# Substitutions in a nanobody against fluoroacetyl-CoA thioesterase

Target, bacterial fluoroacetyl-CoA thioesterase: MLEKGLTCQSRTVVAADNTAAEMGSGDLPVFATPAMVALMENAAMRAVAAALPAGSTTVGAEMNVTHIKPSGAGAEITATAVLAEVEGRKLTFNVGARDAEGMIGEGVHIRYIVDREKFMSKVK

Starting nanobody, numbered sequentially along the chain: EVQLVESGGGLVQPGGSLRLSCAASDYPITDFSLGWYRQAPGKGREFVAAISIRGSTLYADSVKGRFTISRDNSKNTVYLQMNSLRAEDTAVYYCAARHKANPGTDYWGQGTQVTVSS

Predicted starting complex, target first:
């Protein structure tokens, strides 16, 4: 059942592949903001996946977050997504991310339910 | 799933050296970033070193200048050269791999024991 309160967590470790320096989003070896965003999206996608009709998925449309604390090499990062609103195909999530010392980012993420084949048929 | 097997651990005196190897099977490591972690008794897992697909490296401060991570894609293996070993380096060392397309999933080896003792 697709309903408010569906939630999931996704986890990663700050390593060589997800620093700002490696991803090109900055020049310091700290957890990249785009990596945090990707982890939050992954949590949101997974939070609703089992509640979707066969043949459907979700695609991301908006991400409005802050990244307020740097995390260094070896930090364990947990992103949480909670489904806050359902408006037809539009899904609104509250997202957050934490390391061992506390919150590192939070915000709002919007995804849309789509039919897989129909969506891909429109991609050129 | 990529399978990882660590080797090269053992007993060594302080100031000594060891080279750990982690052999991967079932998938080539070319699309994986790789790392070494360690866990001492009664402690949580601790990051040691990582190497990206492109070869960029990252080290914990406690091992910088003493440990070197490297990868050999042709042998499907990642290495950790450990020099100037100290008692506090004693731990089980784990190899980990993360596929570029799946940032939420790490694959882990079973670990190899390193003991630094006089």
């Amino acid at each position: 059942m697709l309903e408010k309160g569906l939630t999931c967590q996704s986890r990663t470790v700050v390593a060589a592949d997800n620093t700002a320096a490696e991803m090109g989003s900055g020049d310091l070896p700290v957890f990249a903001t785009p990596a945090m965003v990707a982890l939050m999206e992954n949590a949101a996608m997974r939070a609703v996946a089992a509640a979707l009709p066969a043949g459907s998925t979700t695609v991301g449309a908006e991400m409005n977050v802050t990244h307020i604390k740097p995390s260094g090499a070896g930090a364990e990062i947990t992103a949480t997504a909670v489904l806050a609103e359902v408006e037809g195909r539009k899904l609104t999530f509250n997202v957050g991310a934490r390391d061992a010392e506390g919150m590192i980012g939070e915000g709002v993420h919007i995804r849309y339910i789509v039919d897989r084949e129909k969506f891909m048929s429109k991609v050129k | 799933e990529v399978q990882l097997v660590e080797s090269g651990g053992g007993l060594v005196q302080p100031g000594g050296s060891l080279r750990l190897s982690c052999a991967a099977s079932d998938y080539p490591i070319t699309d994986f970033s790789l790392g070494w972690y360690r866990q001492a008794p009664g402690k949580g897992r601790e990051f040691v070193a990582a190497i990206s697909i492109r070869g960029s490296t990252l080290y914990a401060d406690s091992v910088k200048g003493r440990f070197t991570i490297s990868r050999d894609n042709s042998k499907n293996t990642v290495y950790l050269q450990m020099n100037s070993l100290r008692a506090e380096d004693t731990a089980v060392y784990y190899c980990a791999a993360r596929h570029k397309a799946n940032p939420g999933t790490d694959y882990w080896g079973q670990g190899t024991q390193v003991t630094v003792s006089s």

All structures here were modeled, so every effect on binding is a prediction rather than a measurement.

## Round 1: Ser52→Thr and Gly104→Glu

The starting nanobody served as the first template. Its Ser52, in CDR2, lay against target Ala16 and hydrogen-bonded to target Glu22, while Gly104, in CDR3, only grazed target Arg11.

Predicted binding was reduced, and no reliable pose emerged. Threonine kept the hydroxyl, but its extra methyl may have crowded the site; the new glutamate could also have been responsible.

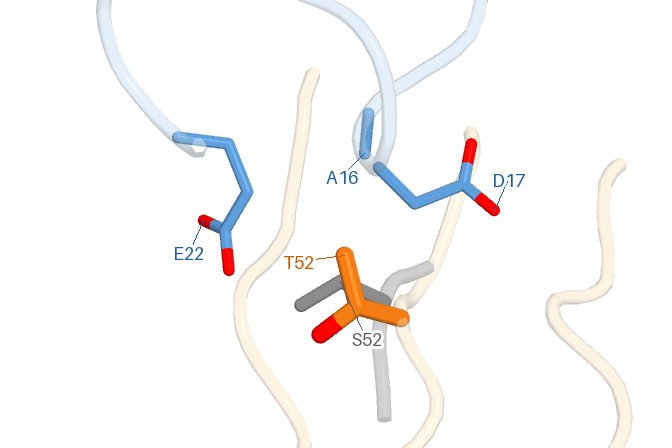
Ser52→Thr near target Ala16, Asp17 and Glu22, with the old side chain gray, the new one orange and target residues blue. Only one of the repeated predictions is pictured each time, with dashes for its possible hydrogen bonds; the discussion ignores those that don't recur across predictions.

## Round 2: Ile51→Ser, Ser52→Asp and Gly104→Ser

Binder Ile51 made only marginal contact with target Ala16. It was replaced along with Ser52, the partner of target Glu22, and Gly104, at the edge of the interface.

The variant was inferior by the score and could not be placed with confidence. Aspartate probably put a negative charge beside Glu22, and losing isoleucine may have loosened the nanobody's own packing.

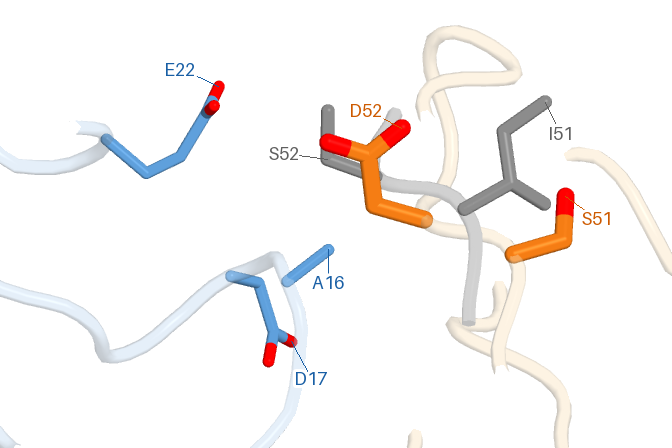
Ser52→Asp and Ile51→Ser beside target Ala16, Asp17 and Glu22.

## Round 3: His99→Arg and Thr105→Lys

Neither of these CDR3 residues touched the target consistently.

The pair was computed to be highly favorable, and the variant became the template. The new side chains also lacked steady contacts, and binder Arg98 lost its packing against target Asp17 while keeping their salt bridge. The contacts did not explain the gain, though added positive charge may have suited a patch bearing Asp17 and Glu22.

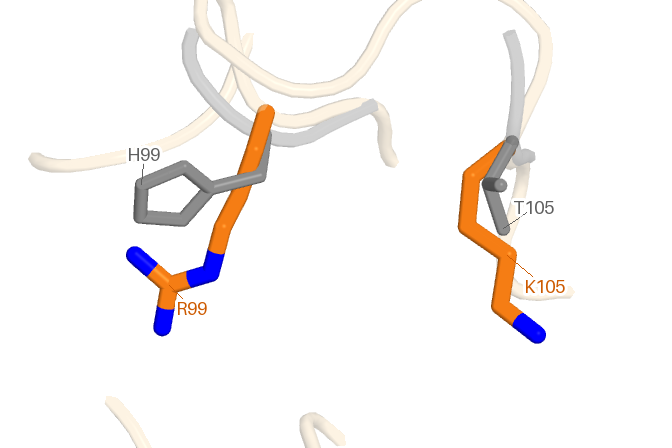
His99→Arg and Thr105→Lys, with no target residue close enough to draw.

## Round 4: Arg98→Ser and Gly104→Phe

Arg98, in CDR3, hydrogen-bonded to target Thr12 and the backbone of Val13, and formed a salt bridge with Asp17. Binder Gly104 brushed target Arg11 and Thr12.

This variant was expected to be a much weaker binder, and its pose was uncertain. Serine lacks the reach and charge to link a target strand to the neighboring loop as arginine did. That loss could have masked any effect of the phenylalanine.

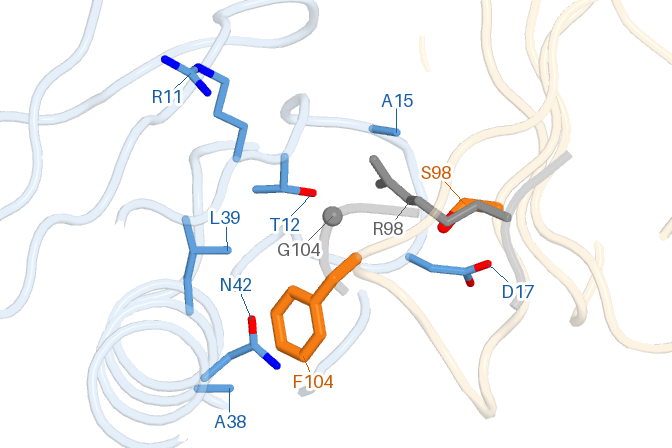
Gly104→Phe and Arg98→Ser among target Arg11, Thr12, Asp17, Ala38, Leu39 and Asn42.

## Round 5: Ser52→Asn, Ser56→Gly and Arg98→Leu

Both CDR2 serines hydrogen-bonded to Glu22, on a target helix, while binder Arg98 held target Thr12, Val13 and Asp17.

Predicted binding was sharply reduced, with no dependable binding geometry. Glycine has no hydroxyl and leucine cannot form a salt bridge, so two polar anchors were probably weakened at once.

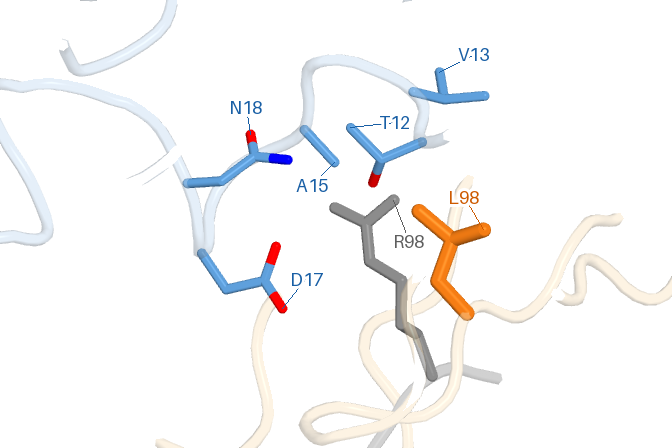
Arg98→Leu near target Thr12, Val13 and Asp17.

## Round 6: Ser52→Lys and Ser56→Asn

These substitutions changed the same pair of binder hydroxyls at target Glu22, leaving Arg98 in place.

By the score the result was far inferior, and the model did not settle on a pose. Lysine complements glutamate in charge and asparagine can donate hydrogen bonds, but both may have been too long for the spacing the serines fitted.

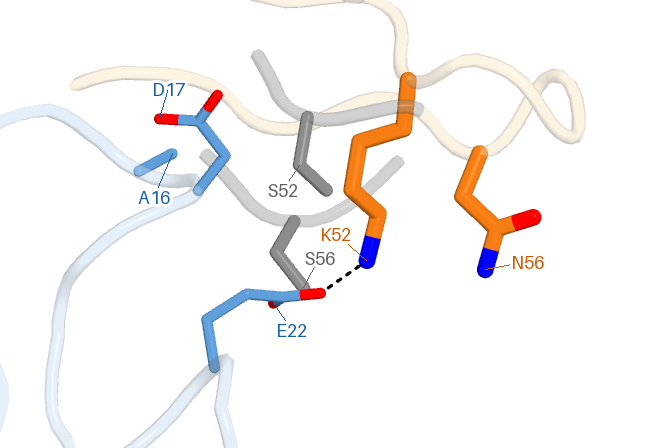
Ser52→Lys and Ser56→Asn by target Ala16, Asp17 and Glu22.

## Round 7: Ser52→Tyr, Ser56→Asn and Leu58→His

Near the serines that bound target Glu22, CDR2 residue Leu58 rested on the target's loop alanines Ala15, Ala16 and Ala73.

The combination was computed to be strongly unfavorable and gave no trustworthy complex. Tyrosine was plausibly too bulky beside Ala16, and polar histidine may have matched the alanine methyls less well than leucine.

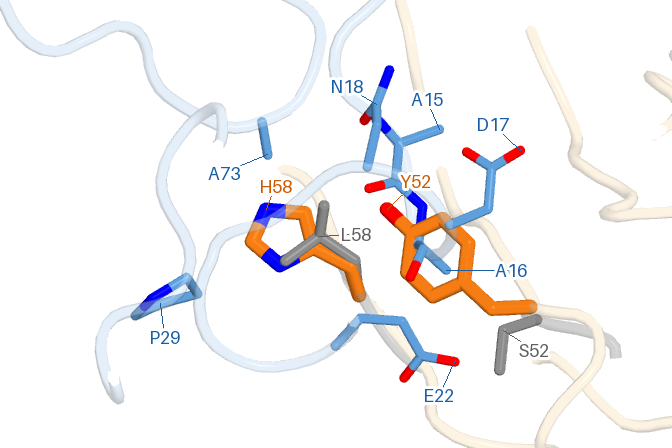
Leu58→His and Ser52→Tyr, laid onto the earlier design's pose, near target Ala15, Ala16, Glu22 and Ala73.

## Round 8: Phe32→Tyr, Asn102→Arg and Lys105→Thr

Phe32 sat in CDR1 and the other two in CDR3, all without lasting target contacts. The change at 105 restored the starting residue.

A weaker binder was expected. The replacements formed no steady contacts either, leaving the cause unclear. The result was compatible with a useful role for Lys105 but did not isolate it.

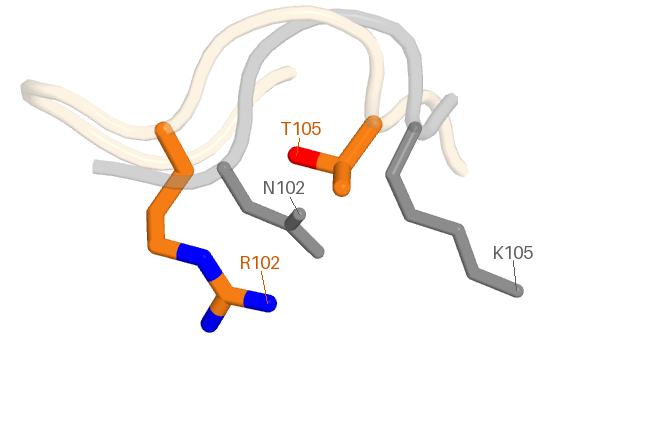
Asn102→Arg and Lys105→Thr, with no target residue within drawing range.

## Round 9: Ser33→Thr and Ile51→Ala

Ser33, in CDR1, lay against target Asp17, and binder Ile51 just reached target Ala16.

Predicted binding was greatly reduced. Thr33 kept the packing and added a hydrogen bond to Asp17, and Ala51 still grazed Ala16, but binder Ala50 lost its contact with target Ala15. Shrinking Ile51 or adding a methyl at 33 may have shifted CDR2. An extra hydrogen bond did not guarantee a better prediction.

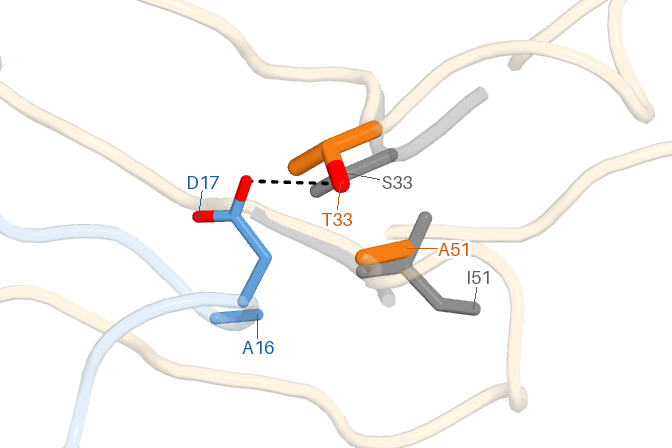
Ser33→Thr and Ile51→Ala next to target Ala16 and Asp17.

## Round 10: Ser33→Glu and Arg98→Trp

Both binder residues met target Asp17, Ser33 through packing and Arg98 through its salt bridge.

The variant proved far inferior by the score, and its placement was unreliable. The substitutions removed a positive charge and introduced a negative one near the aspartate, probably turning attraction into repulsion. Tryptophan was also unlikely to reproduce arginine's bonds to target Thr12 and Val13.

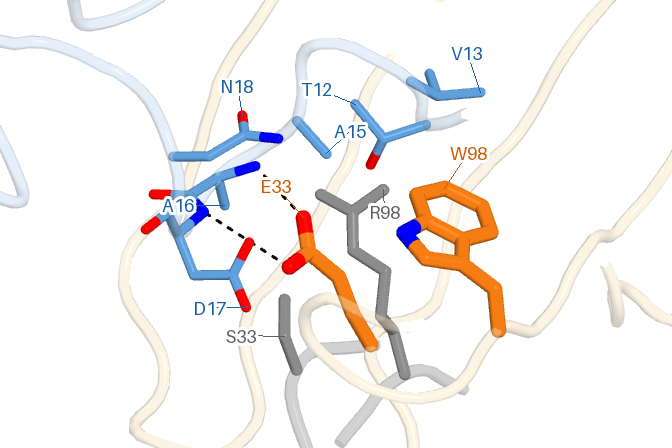
Arg98→Trp and Ser33→Glu around target Thr12, Val13 and Asp17.

## Round 11: Ser33→Lys and Tyr59→Arg

Binder Ser33 abutted target Asp17, whereas Tyr59, in CDR2, scarcely touched target Ala73.

These changes were computed to be very unfavorable, leaving the pose undetermined. Variants with either charge at 33 had now fared badly, as had the one with threonine. This suggested limited room there, although each carried a second substitution.

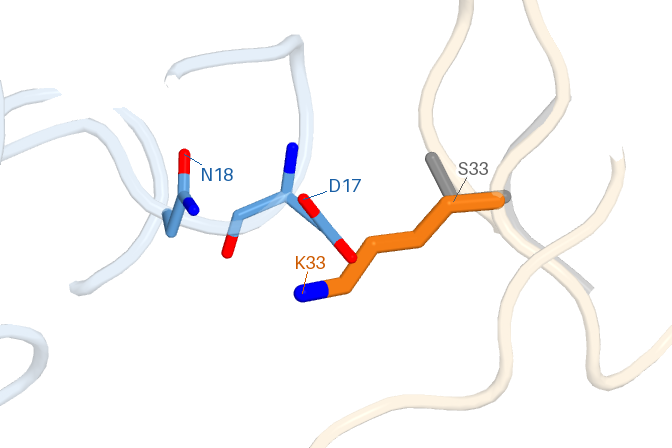
Ser33→Lys, laid onto the earlier design's pose, beside target Asp17 and Asn18.

## Round 12: Lys100→Arg and Gly104→Phe

In CDR3, Lys100 had no steady target partner, and Gly104 only skimmed target Arg11 and Thr12.

Predicted binding was improved, and this variant became the template. Phe104 packed against Ala38, Leu39 and Asn42 on the target's helical surface, while Arg100 made no steady contact. Binder Ser52 also gained packing against target Glu22, and Arg98 regained it against Asp17.

The ring covering a partly hydrophobic patch was the likeliest reason, though it was not tested alone. The same phenylalanine had appeared in round 4, which pointed to the loss of Arg98 as the problem there.

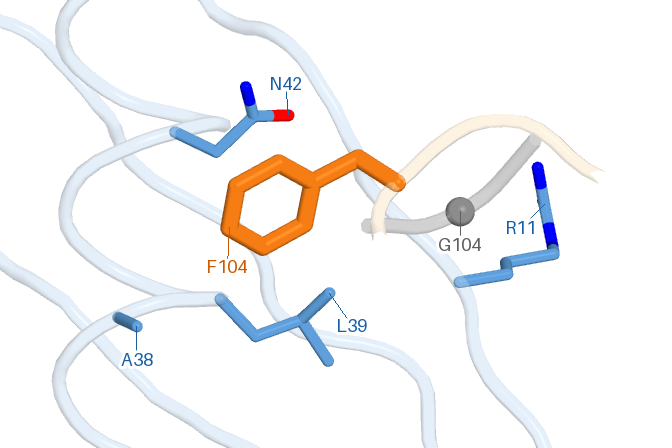
Gly104→Phe with target Arg11, Ala38, Leu39 and Asn42.

## Round 13: Ser33→Pro and Ser52→Lys

Binder Ser33 touched target Asp17. Ser52 now nestled against both target Ala16 and Glu22, still hydrogen-bonding to the latter.

The design was expected to be a far weaker binder, and no convincing pose was found. Proline may have distorted the backbone at 33, and lysine again seemed too large for position 52.

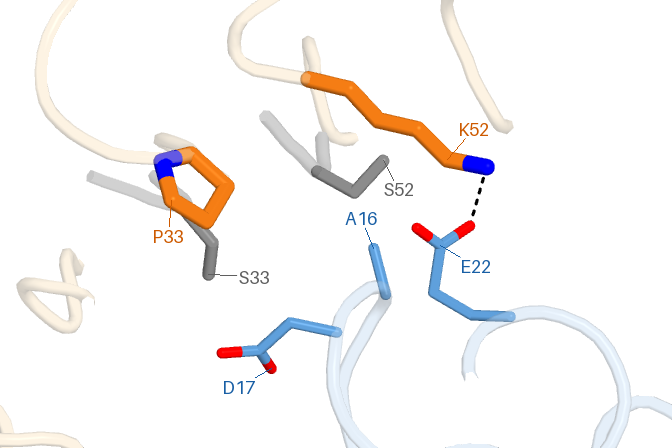
Ser52→Lys and Ser33→Pro close to target Ala16, Asp17 and Glu22.

## Round 14: Arg54→Lys and Arg98→Thr

Arg54, in CDR2, formed a salt bridge with target Glu22 and a hydrogen bond to its backbone. Binder Arg98 engaged target Thr12, Val13 and Asp17.

Predicted binding was heavily reduced, and the complex could not be modeled with confidence. Lysine kept the charge at 54 but lacked arginine's broad, planar array of hydrogen-bond donors. Losing Arg98 might have been enough by itself, since every variant without it had fared much worse.

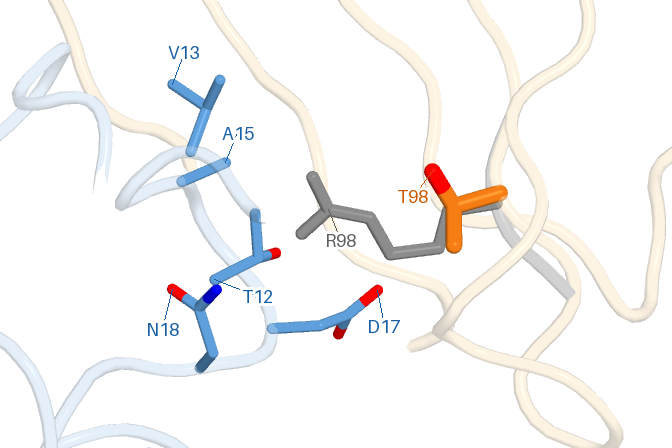
Arg98→Thr facing target Thr12, Val13 and Asp17.

## Round 15: Arg99→His, Ala101→Ser and Asp106→Gln

None of these CDR3 residues held a steady contact with the target. Histidine was the starting residue at 99.

The variant was superior by the score and was kept. No steady contacts appeared, and binder Arg98 again lost its packing against target Asp17, so the contacts offered no explanation. Removing the negative charge at 106 may have helped, and Arg99 was apparently dispensable in this setting.

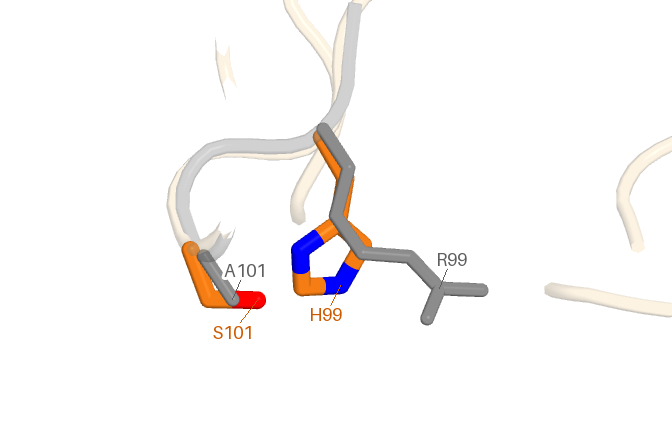
Arg99→His and Ala101→Ser, with no target residue near enough to show.

## The resulting design

The round 15 variant was the best overall, far superior to the start by the score and with a confidently predicted interface. It carried Lys100→Arg, Ala101→Ser, Gly104→Phe, Thr105→Lys and Asp106→Gln, all in CDR3.

Final nanobody: EVQLVESGGGLVQPGGSLRLSCAASDYPITDFSLGWYRQAPGKGREFVAAISIRGSTLYADSVKGRFTISRDNSKNTVYLQMNSLRAEDTAVYYCAARHRSNPFKQYWGQGTQVTVSS

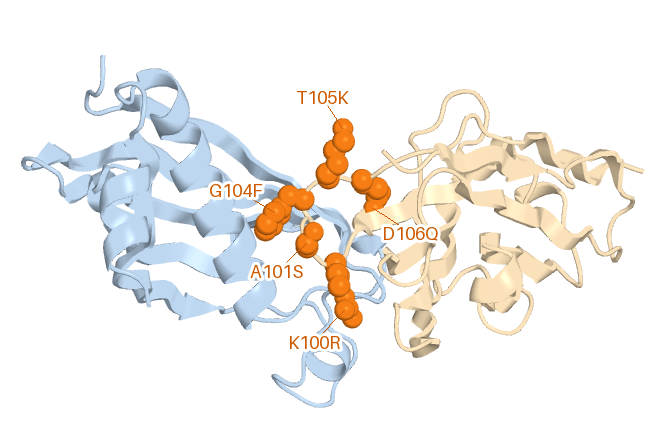
The final complex, with the target pale blue, the binder pale orange and side chains that differ from the start as orange spheres.

## What this target wants from a binder

The predictions favored polar anchors at two acidic target residues. Binder Arg98 supplied length, charge and hydrogen-bond donors for Asp17, Thr12 and Val13, with a small Ser33 alongside. Arg54 and the short hydroxyl side chains of Ser52 and Ser56 surrounded Glu22.

Nonpolar packing completed the modeled interface. Binder Ala50, Leu58 and framework Phe47 covered the target's Ala15, Ala16, Ala73 and Gly74 between them, and framework Tyr37 met Val13. An aromatic ring at 104 extended the contact to target Ala38, Leu39 and Asn42.

The predictions argued against replacing Arg98, enlarging Ser33 or Ser52, shrinking Ile51, or placing acids near target Asp17 and Glu22. Because substitutions always came in groups, these remain inferences. The favored route was to preserve the anchors and vary the rest of CDR3, where even residues without steady contacts affected predicted binding.